User: The target is a DDE-type integrase/transposase/recombinase from Actinomycetes.

Target sequence: MHDDPMQREFVTPAPNELWFSDITEHWTGEGKLYLCAVKDVFSNRIVDYSIDAQMTSSLAVSALNNAVLRRRDVAGCALHTDRGSPFRSRELQRALTGHRMTGSIGRDGA

Starting antibody Fv, numbered sequentially along each chain: VH: QVQLVQSGAEVVKPGASVKVSCKASGYSFEGHAIHWVRQAPGQGLEWIGSIIIIIGDTNYAQKFQGRATLTVDTSISTAYMELSRLRSDDTAVYYCTRLSFSKGRVMDVWGKGTTVTVSS VL: DIVMTQTPLSLSVTPGQPASISCKSSQSLLDSNGYSLLSWYLQKPGQSPQSLIYKESNRFSGVPDRFSGSGSGTDFTLKISRVEAEDVGVYYCGQSFGLTSTFGSGTKVEIK

Modelled complex:
């Protein structure tokens, strides 16, 4: 069951207003990999990503920083995530603040 | 030990398609991206596109949008580039290359290239 | 797209003398950690490109220390302190940080 209702019906008038990010797990012949992707709601395209064997806050921070490098002018952009622990980290919150972005977390039934 | 092995040279007619393969070995294929770059005779390097291996997400240079198709077969660690509606100015050496994330996004491993000749 | 402008287009160097290649990007290549994500490649005659420098100034393993990179967020230089015969080829700057990649037009280095 999805508890991220923002993804279901969103349209924004311009790029870099609302980004979604989540982490997916992929089993490979060489072991498990995690991919953290950042997607722009305007285009529904991946802005950038990161990949690692471990699901840590640095995975999320790297994906965010990569996406900011691609787009540059992101002040005021909101990043919407699930409630997973990499997205609740102090490191991610510092990165968001440093880019003049804000965080938004999907509802978990509260 | 880390290497990308590309398929052999191709001679094709204008209007046809070509599919070049790129087999990876010696590293975690799914943990990287593959980029494709071509070089026409006497010319510089021209980026074609990229693919995020584990999910198949692709990006293309505008010049190749609609003509180039990048795919992967992870069961054999192989990436493919298909170019359709070939013209004489598509004659080039086509390279696959691995993008390193740990070194700040650099193409750190290159295939030997596949010569594609479009003969009218 | 980020445009990479590379000069000179060719360079003829006496063995043992220095060489310098310039690369300018149409926008800053600085990441949020302060690194410039600019790479240098060498294509020797008859070979595929090989990686020389990443993040502006970091040499790949096996690259001699006579190669050095420097720059600012938009202006970059590759220097070869003493050109040797094995350094002959075409040098390219490049960037890959926006899901796309672009390269300079290349600088052919020859020995005279």
């Amino acid at each position: 069951m999805h508890d991220d209702p923002m993804q279901r019906e969103f349209v924004t008038p311009a790029p870099n207003e609302l980004w979604f990010s989540d982490i997916t797990e992929h089993w490979t012949g060489e072991g498990k990999l995690y991919l953290c992707a950042v997607k722009d709601v305007f285009s529904n395209r991946i802005v950038d990503y990161s990949i690692d064997a471990q699901m840590t806050s640095s995975l999320a921070v790297s994906a965010l920083n990569n996406a900011v490098l691609r787009r540059r002018d992101v002040a005021g952009c909101a990043l919407h995530t699930d409630r997973g622990s990499p997205f609740r980290s102090r490191e991610l919150q510092r990165a968001l603040t440093g880019h003049r972005m804000t965080g938004s977390i999907g509802r978990d039934g509260a | 030990q880390v290497q990308l092995v590309q398929s052999g040279a191709e001679v094709v007619k204008p209007g046809a398609s070509v599919k070049v393969s790129c087999k990876a070995s010696g590293y975690s294929f799914e943990g990287h991206a593959i980029h494709w770059v071509r070089q026409a005779p006497g010319q510089g390097l021209e980026w074609i596109g990229s693919i995020i291996i584990i999910i198949g997400d692709t990006n293309y240079a505008q010049k190749f949008q609609g003509r180039a198709t990048l795919t992967v077969d992870t069961s054999i660690s192989t990436a493919y580039m298909e170019l359709s509606r070939l013209r004489s100015d598509d004659t080039a050496v086509y390279y696959c290359t691995r993008l390193s994330f740990s070194k700040g996004r650099v193409m750190d491993v290159w295939g030997k290239g596949t010569t594609v000749t479009v003969s009218s | 797209d980020i445009v990479m402008t590379q000069t000179p287009l060719s360079l003829s160097v006496t063995p043992g003398q220095p060489a310098s290649i310039s690369c300018k990007s149409s926008q800053s290549l600085l990441d949020s950690n302060g690194y410039s994500l600019l790479s240098w490649y060498l294509q020797k005659p008859g070979q595929s490109p090989q990686s020389l420098i990443y993040k502006e100034s970091n040499r790949f393993s096996g690259v001699p220390d006579r190669f050095s990179g420097s720059g600012s967020g938009t202006d970059f230089t590759l220097k070869i302190s003493r050109v040797e015969a094995e350094d002959v080829g075409v040098y390219y700057c490049g960037q890959s940080f926006g899901l796309t990649s672009t390269f300079g037009s290349g600088t052919k280095v020859e020995i005279k």

Advisor: All structures and binding effects discussed here come from computation, not from measurement.

User: What does L:Phe97Ile do? In CDR-L3, the phenylalanine lies against Leu69 and Arg72 (I prefix the antibody's heavy and light chains with H: and L:, and leave target residues bare).

Advisor: Predicted affinity rises sharply, and this variant becomes the running best. The isoleucine keeps Leu69 and trades Arg72 for Arg70, which L:Leu99 stops touching. Leu69 and Arg70 sit on a helix, and a compact, branched side chain probably fits against it better than a broad ring.

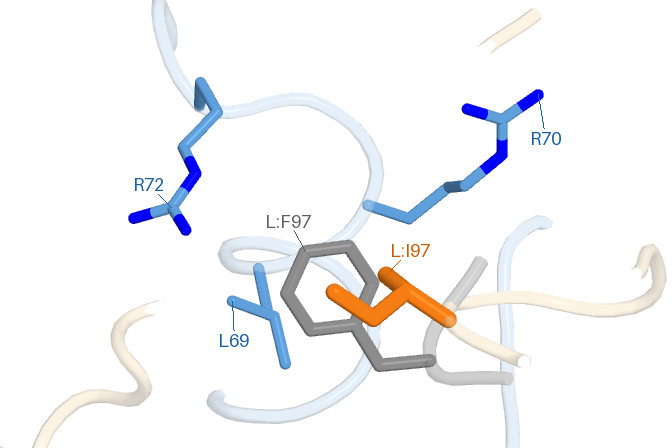
L:Phe97Ile is shown with Leu69, Arg70 and Arg72, with the old side chain in gray, the new one in orange and target residues in blue. The close-ups each come from a single predicted structure, whose polar contacts are dashed; the text counts only contacts that most of the models share.

User: L:Asp31 in CDR-L1 also rests on Leu69. How does L:Asp31Phe fare?

Advisor: It is computed to be unfavorable, so aspartate stays. The antibody takes a different pose, with the phenylalanine against Ser58 and Ser62 instead of Leu69. The ring may be too bulky for the original arrangement.

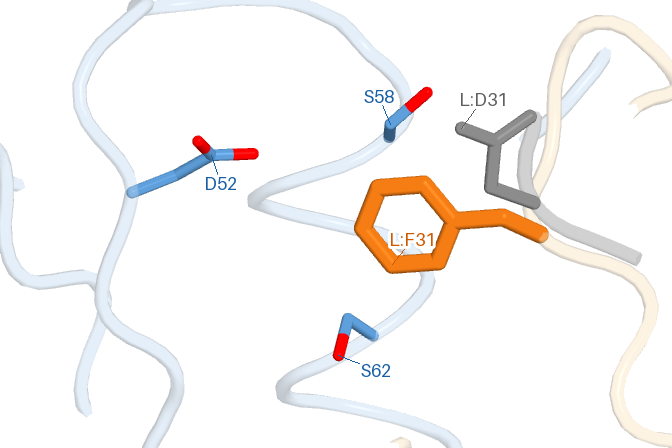
L:Asp31Phe is shown with Asp52, Ser58 and Ser62, the old binder overlaid on the new pose.

User: What about L:Ile97Pro, replacing the isoleucine that contacts Leu69 and Arg70?

Advisor: Predicted affinity falls steeply, and isoleucine is kept. Proline makes no lasting contact with the target. Hydrogen bonds to Asn66 and Arg72 appear elsewhere, but others, from H:Asn59 to Arg45 and from the L:Leu30 backbone to Arg72, disappear. Proline likely cannot reach the helix, and its constrained backbone may reshape the loop.

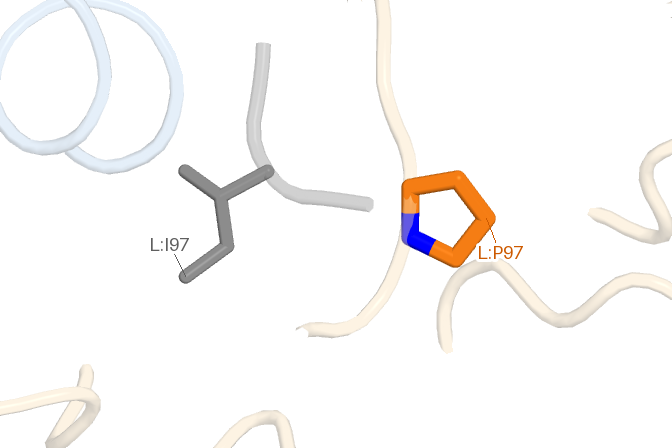
L:Ile97Pro is shown with the old binder overlaid on the new pose and no target residue near enough to draw.

User: L:Ser32 in CDR-L1 touches Asn65 and hydrogen-bonds to it. What happens with L:Ser32Tyr?

Advisor: The swap is computed to be favorable and joins L:Phe97Ile in the running best. Tyrosine gives up that hydrogen bond but spreads across Asn65, Val68, Leu69 and His99. Covering this partly hydrophobic helical surface plausibly outweighs one small polar contact. Other contacts shift too: H:Asn59 gains a hydrogen bond to Arg70, H:Arg105 to the Tyr49 backbone and L:Gln27 to Arg72, while L:Leu30, L:Leu37 and L:Ile97 each lose some contact.

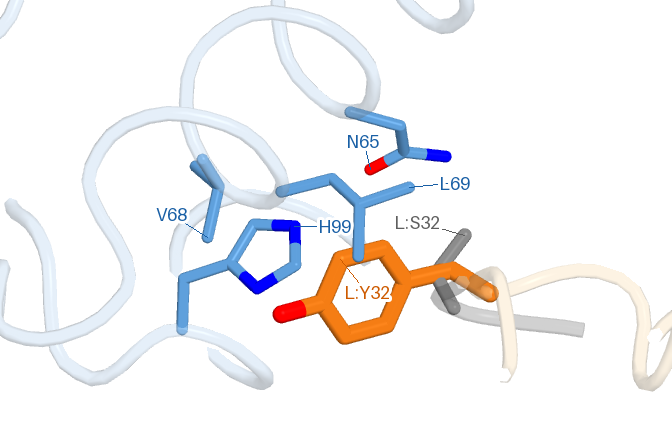
L:Ser32Tyr is shown with Asn65, Val68, Leu69 and His99.

User: In CDR-H2, H:Asp57 sits against Ile46. How does H:Asp57Glu compare?

Advisor: Predicted affinity falls, and the swap is dropped. Glutamate keeps Ile46 and forms a salt bridge with Arg45, but the hydrogen bonds from H:Asn59 to Arg70 and from H:Arg105 to Tyr49 are lost. Aspartate already reaches Arg45 in the starting design, so the extra length may add little while unsettling nearby contacts.

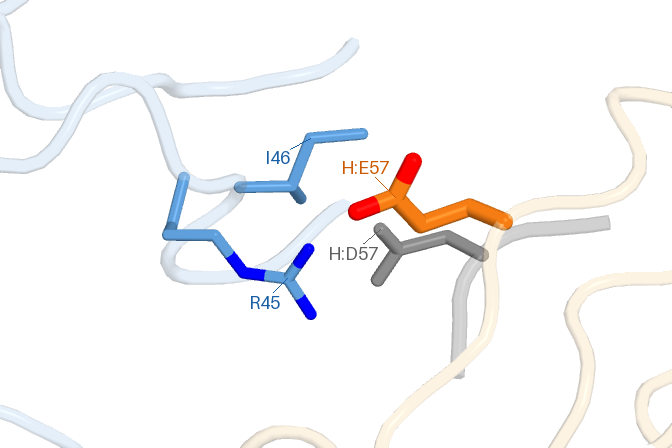
H:Asp57Glu is shown with Arg45 and Ile46.

User: L:Thr100 in CDR-L3 only grazes Arg70. What is the effect of L:Thr100Leu?

Advisor: Predicted affinity is essentially unchanged, so threonine remains. Leucine rests on Arg70, and the L:Gly98 backbone hydrogen-bonds to the same arginine. Meanwhile H:Ser28 loses its bond to the target's Glu30, and L:Leu99 leaves Asp48. The gains and losses seem to cancel.

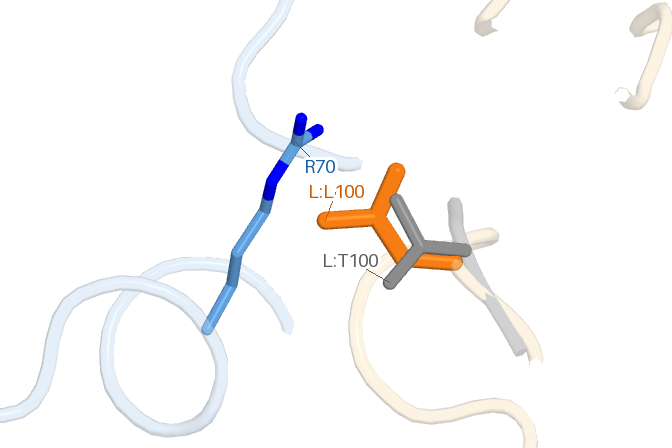
L:Thr100Leu is shown with Arg70.

User: And L:Leu37Phe? That CDR-L1 leucine makes only marginal contact with Leu69.

Advisor: This one is computed to be strongly unfavorable and is not kept. The phenylalanine does reach Leu69, but L:Tyr32 loses its hold on that residue, and the hydrogen bonds from H:Asn59 to Arg70 and from L:Gln27 to Arg72 go too. The ring probably crowds a spot that the tyrosine already covers well.

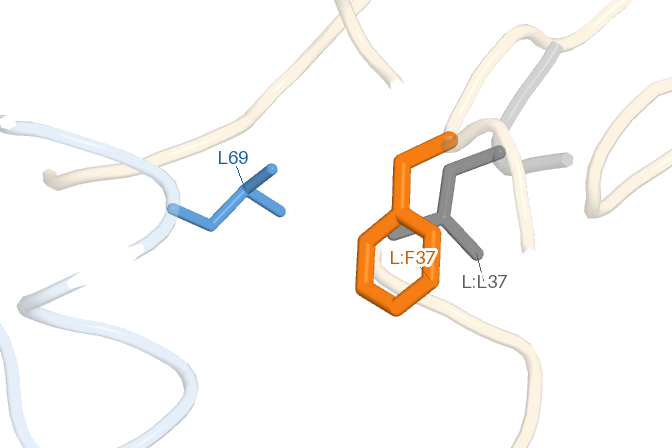
L:Leu37Phe is shown with Leu69.

User: H:Arg105 in CDR-H3 forms a salt bridge with Asp48 and a hydrogen bond to the Tyr49 backbone. What does H:Arg105Asn do?

Advisor: There is a large fall in predicted affinity, and arginine stays. The variant has no reliably predicted pose, so its contacts cannot be described. Asparagine is short and neutral, and presumably cannot replace a long, charged side chain reaching to this strand.

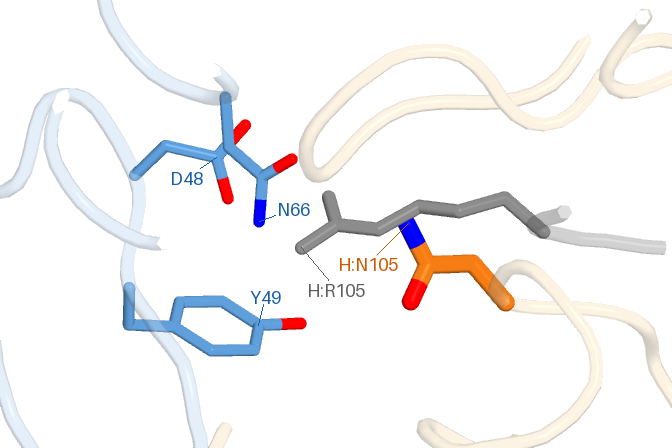
H:Arg105Asn is shown with Asp48, Tyr49 and Asn66.

User: Suppose H:Arg105Phe is combined with L:Asp31Thr. The arginine bonds to Asp48 and Tyr49, while the aspartate now just brushes Leu69.

Advisor: Together they are computed to be very unfavorable, and neither is carried forward. The pose is again too uncertain to read. Phenylalanine offers neither charge nor a side-chain hydrogen-bond donor, which makes it the likelier cause, but the two effects cannot be separated.

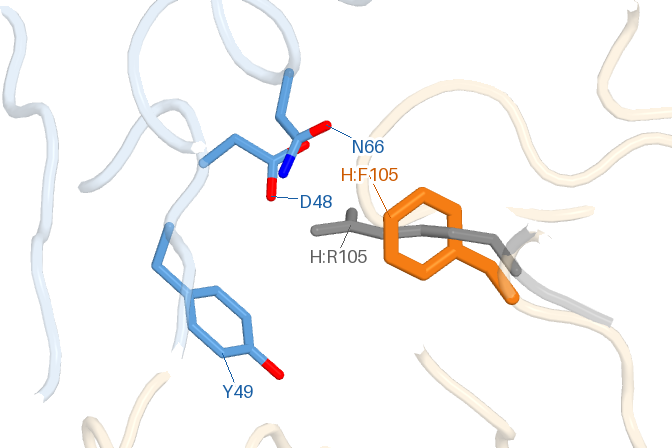
H:Arg105Phe is shown with Asp48, Tyr49 and Asn66, the variant overlaid on the earlier design's pose.

User: H:Ile52 in CDR-H2 leans on Tyr49. How about H:Ile52Leu?

Advisor: The swap is computed to be about neutral, leaving the running best as it is. Leucine meets Tyr49 as isoleucine does, and L:Leu99 shifts from Asp48 to Arg70. Either aliphatic shape appears to suit the tyrosine.

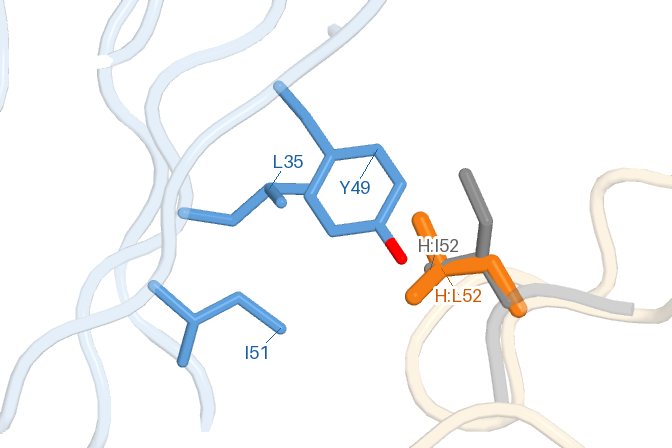
H:Ile52Leu is shown with Leu35, Tyr49 and Ile51.

User: What if H:Ile52Leu, at that Tyr49 contact, comes with H:Arg105Lys, at the contact with Asp48 and the Tyr49 backbone?

Advisor: Predicted affinity falls a long way, so the pair is set aside. Leucine still touches Tyr49 and lysine still pairs with Asp48, but the bond to the Tyr49 backbone is gone, as is the one from H:Asn59 to Arg70. Since H:Ile52Leu alone makes little difference, lysine is the probable cause. Charge alone seems insufficient here: arginine's flat guanidinium group can donate hydrogen bonds over a wider span.

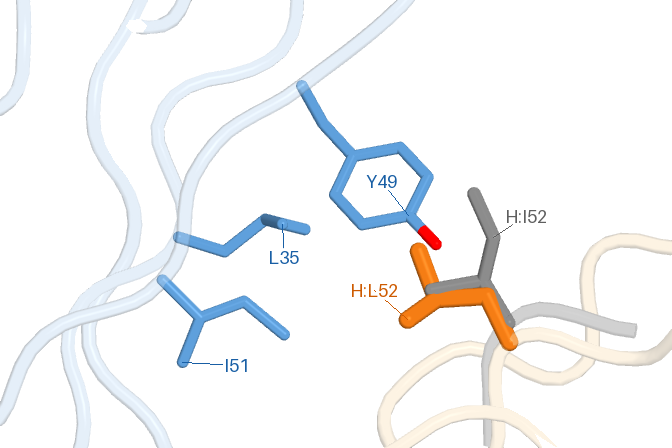
H:Ile52Leu is shown with Leu35, Tyr49 and Ile51.

User: Back at L:Thr100, with its faint contact to Arg70, what does L:Thr100Phe give?

Advisor: Predicted affinity holds roughly level, and threonine is retained. The ring lies on Arg70, as L:Ile97 now does, but hydrogen bonds to Arg70, Tyr49 and Arg72 are lost elsewhere. As with leucine, this position seems to accept bulk without profiting from it.

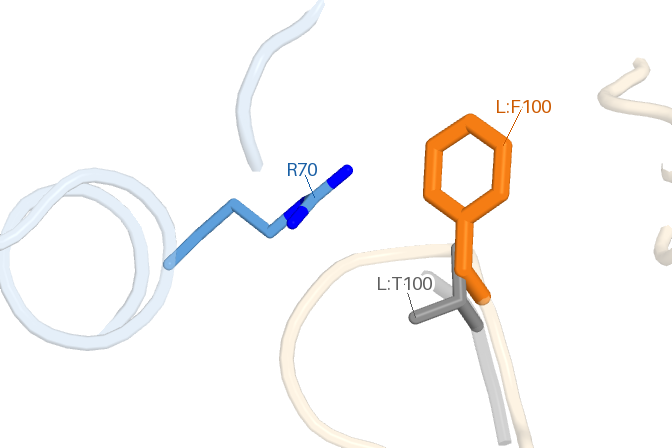
L:Thr100Phe is shown with Arg70.

User: Next door, L:Leu99 nestles against Asp48 and Tyr49. What comes of L:Leu99Thr?

Advisor: It is computed to be unfavorable, so leucine stays. Threonine touches Ile46 and Tyr49, while H:Asn59 and L:Gln27 lose their bonds to Arg70 and Arg72. A smaller, more polar side chain probably fills this space less well.

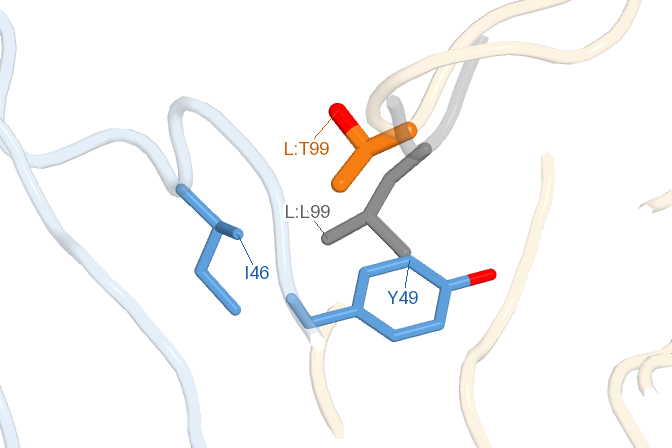
L:Leu99Thr is shown with Ile46 and Tyr49, the old binder overlaid on the new pose.

User: And L:Leu99Gln, replacing the same leucine against Asp48 and Tyr49?

Advisor: Predicted affinity falls here too, and the running best stands. Glutamine leaves the strand and only skims Arg70 and Arg71. The same two hydrogen bonds disappear, and H:Arg105 loses its bond to Tyr49 and ends up near the like-charged Arg70. With both polar replacements faring worse, this position appears to prefer a hydrophobic residue.

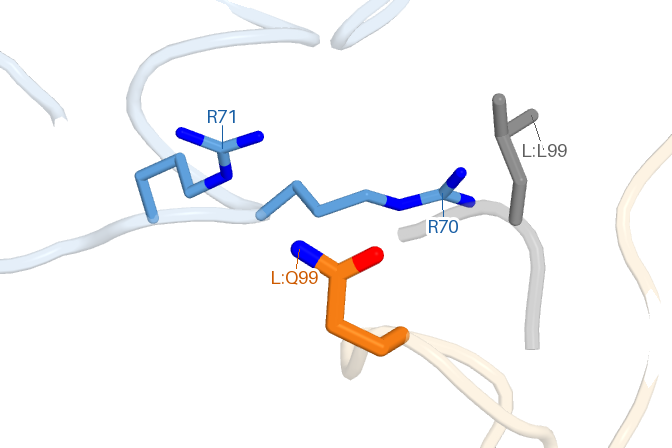
L:Leu99Gln is shown with Arg70 and Arg71, the old binder overlaid on the new pose.

User: In CDR-H1, H:Ser28 hydrogen-bonds to the target's Glu30, and H:Glu30 touches the target's Thr28. What do H:Ser28Thr and H:Glu30Leu do together?

Advisor: Predicted affinity rises, and both swaps enter the running best. The hydrogen bond is gone, and both new side chains rest on the target's Thr28, in a loop. L:Leu99 trades Asp48 for Ile46 and Arg70, and H:Arg105 loses its Tyr49 bond, so that bond cannot be the whole reason arginine matters. Better nonpolar contact may explain the gain, as may removing a negative charge near the target's Glu30, but neither swap can be credited alone.

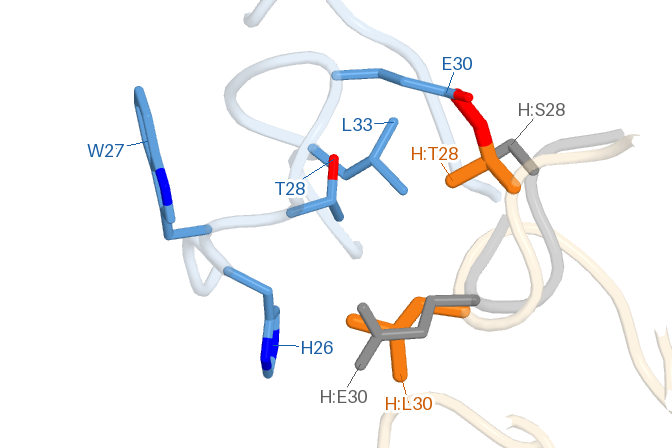
H:Ser28Thr and H:Glu30Leu are shown with the target's His26, Trp27, Thr28, Glu30 and Leu33.

User: H:Gly31, in the same loop, hardly reaches Leu33 and Ile51. What about H:Gly31Pro?

Advisor: Predicted affinity barely moves, and glycine remains. Proline settles against both residues, but H:Thr28 loses the target's Thr28 and H:Ile54 loses Leu33. Contact seems to be redistributed rather than added.

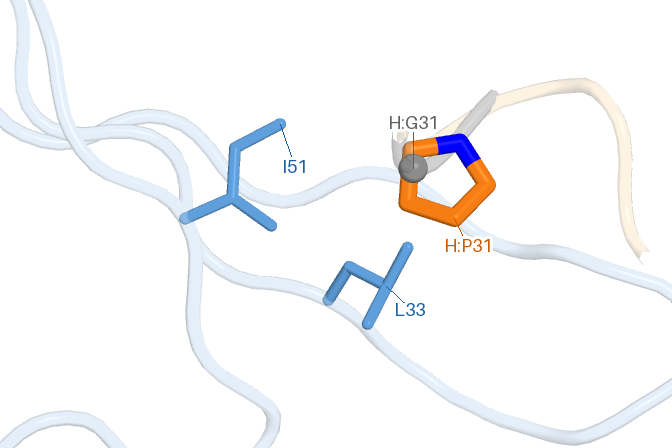
H:Gly31Pro is shown with Leu33 and Ile51.

User: Which design comes out best overall?

Advisor: The one carrying L:Phe97Ile, L:Ser32Tyr, H:Ser28Thr and H:Glu30Leu. Its predicted affinity is far above that of the start, and its interface is modelled with confidence.

Its sequence: VH: QVQLVQSGAEVVKPGASVKVSCKASGYTFLGHAIHWVRQAPGQGLEWIGSIIIIIGDTNYAQKFQGRATLTVDTSISTAYMELSRLRSDDTAVYYCTRLSFSKGRVMDVWGKGTTVTVSS VL: DIVMTQTPLSLSVTPGQPASISCKSSQSLLDYNGYSLLSWYLQKPGQSPQSLIYKESNRFSGVPDRFSGSGSGTDFTLKISRVEAEDVGVYYCGQSIGLTSTFGSGTKVEIK

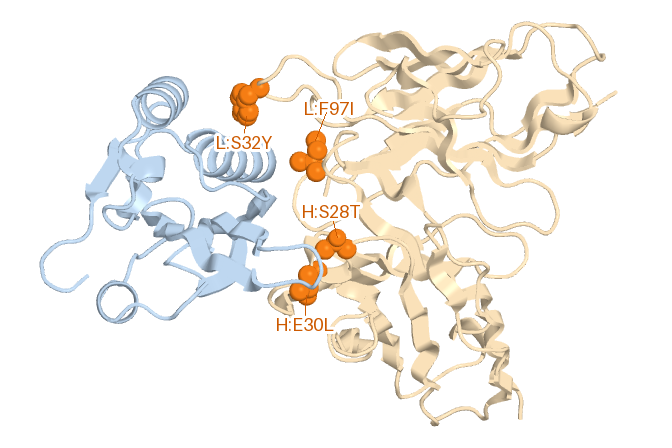
The whole final complex is shown with the target in pale blue, the binder in pale orange and the side chains that differ from the start as orange spheres.

User: So what does this target want from a binder?

Advisor: On the target's helices, the predictions favor a branched aliphatic residue at L:97 against Leu69, and tyrosine at L:32 across Asn65, Val68, Leu69 and His99. On the strands, they favor arginine at H:105 for Asp48, aspartate over glutamate at H:57 beside Arg45, leucine at L:99, and either isoleucine or leucine at H:52 against Tyr49. By the target's Thr28, they favor threonine at H:28 and leucine at H:30 as a pair.

The modelled interface also includes H:Phe101 on Tyr49, H:Ile54 and H:Ile55 on Leu35, and hydrogen bonds from H:Thr58 to Arg45 and from L:Gln27 and L:Ser28 to Arg72, though none of these positions is varied.

Extra bulk at L:100 or proline at H:31 brings no predicted gain. The predictions argue against phenylalanine at L:31 or L:37, proline at L:97, polar residues at L:99, and replacing H:Arg105, even with lysine.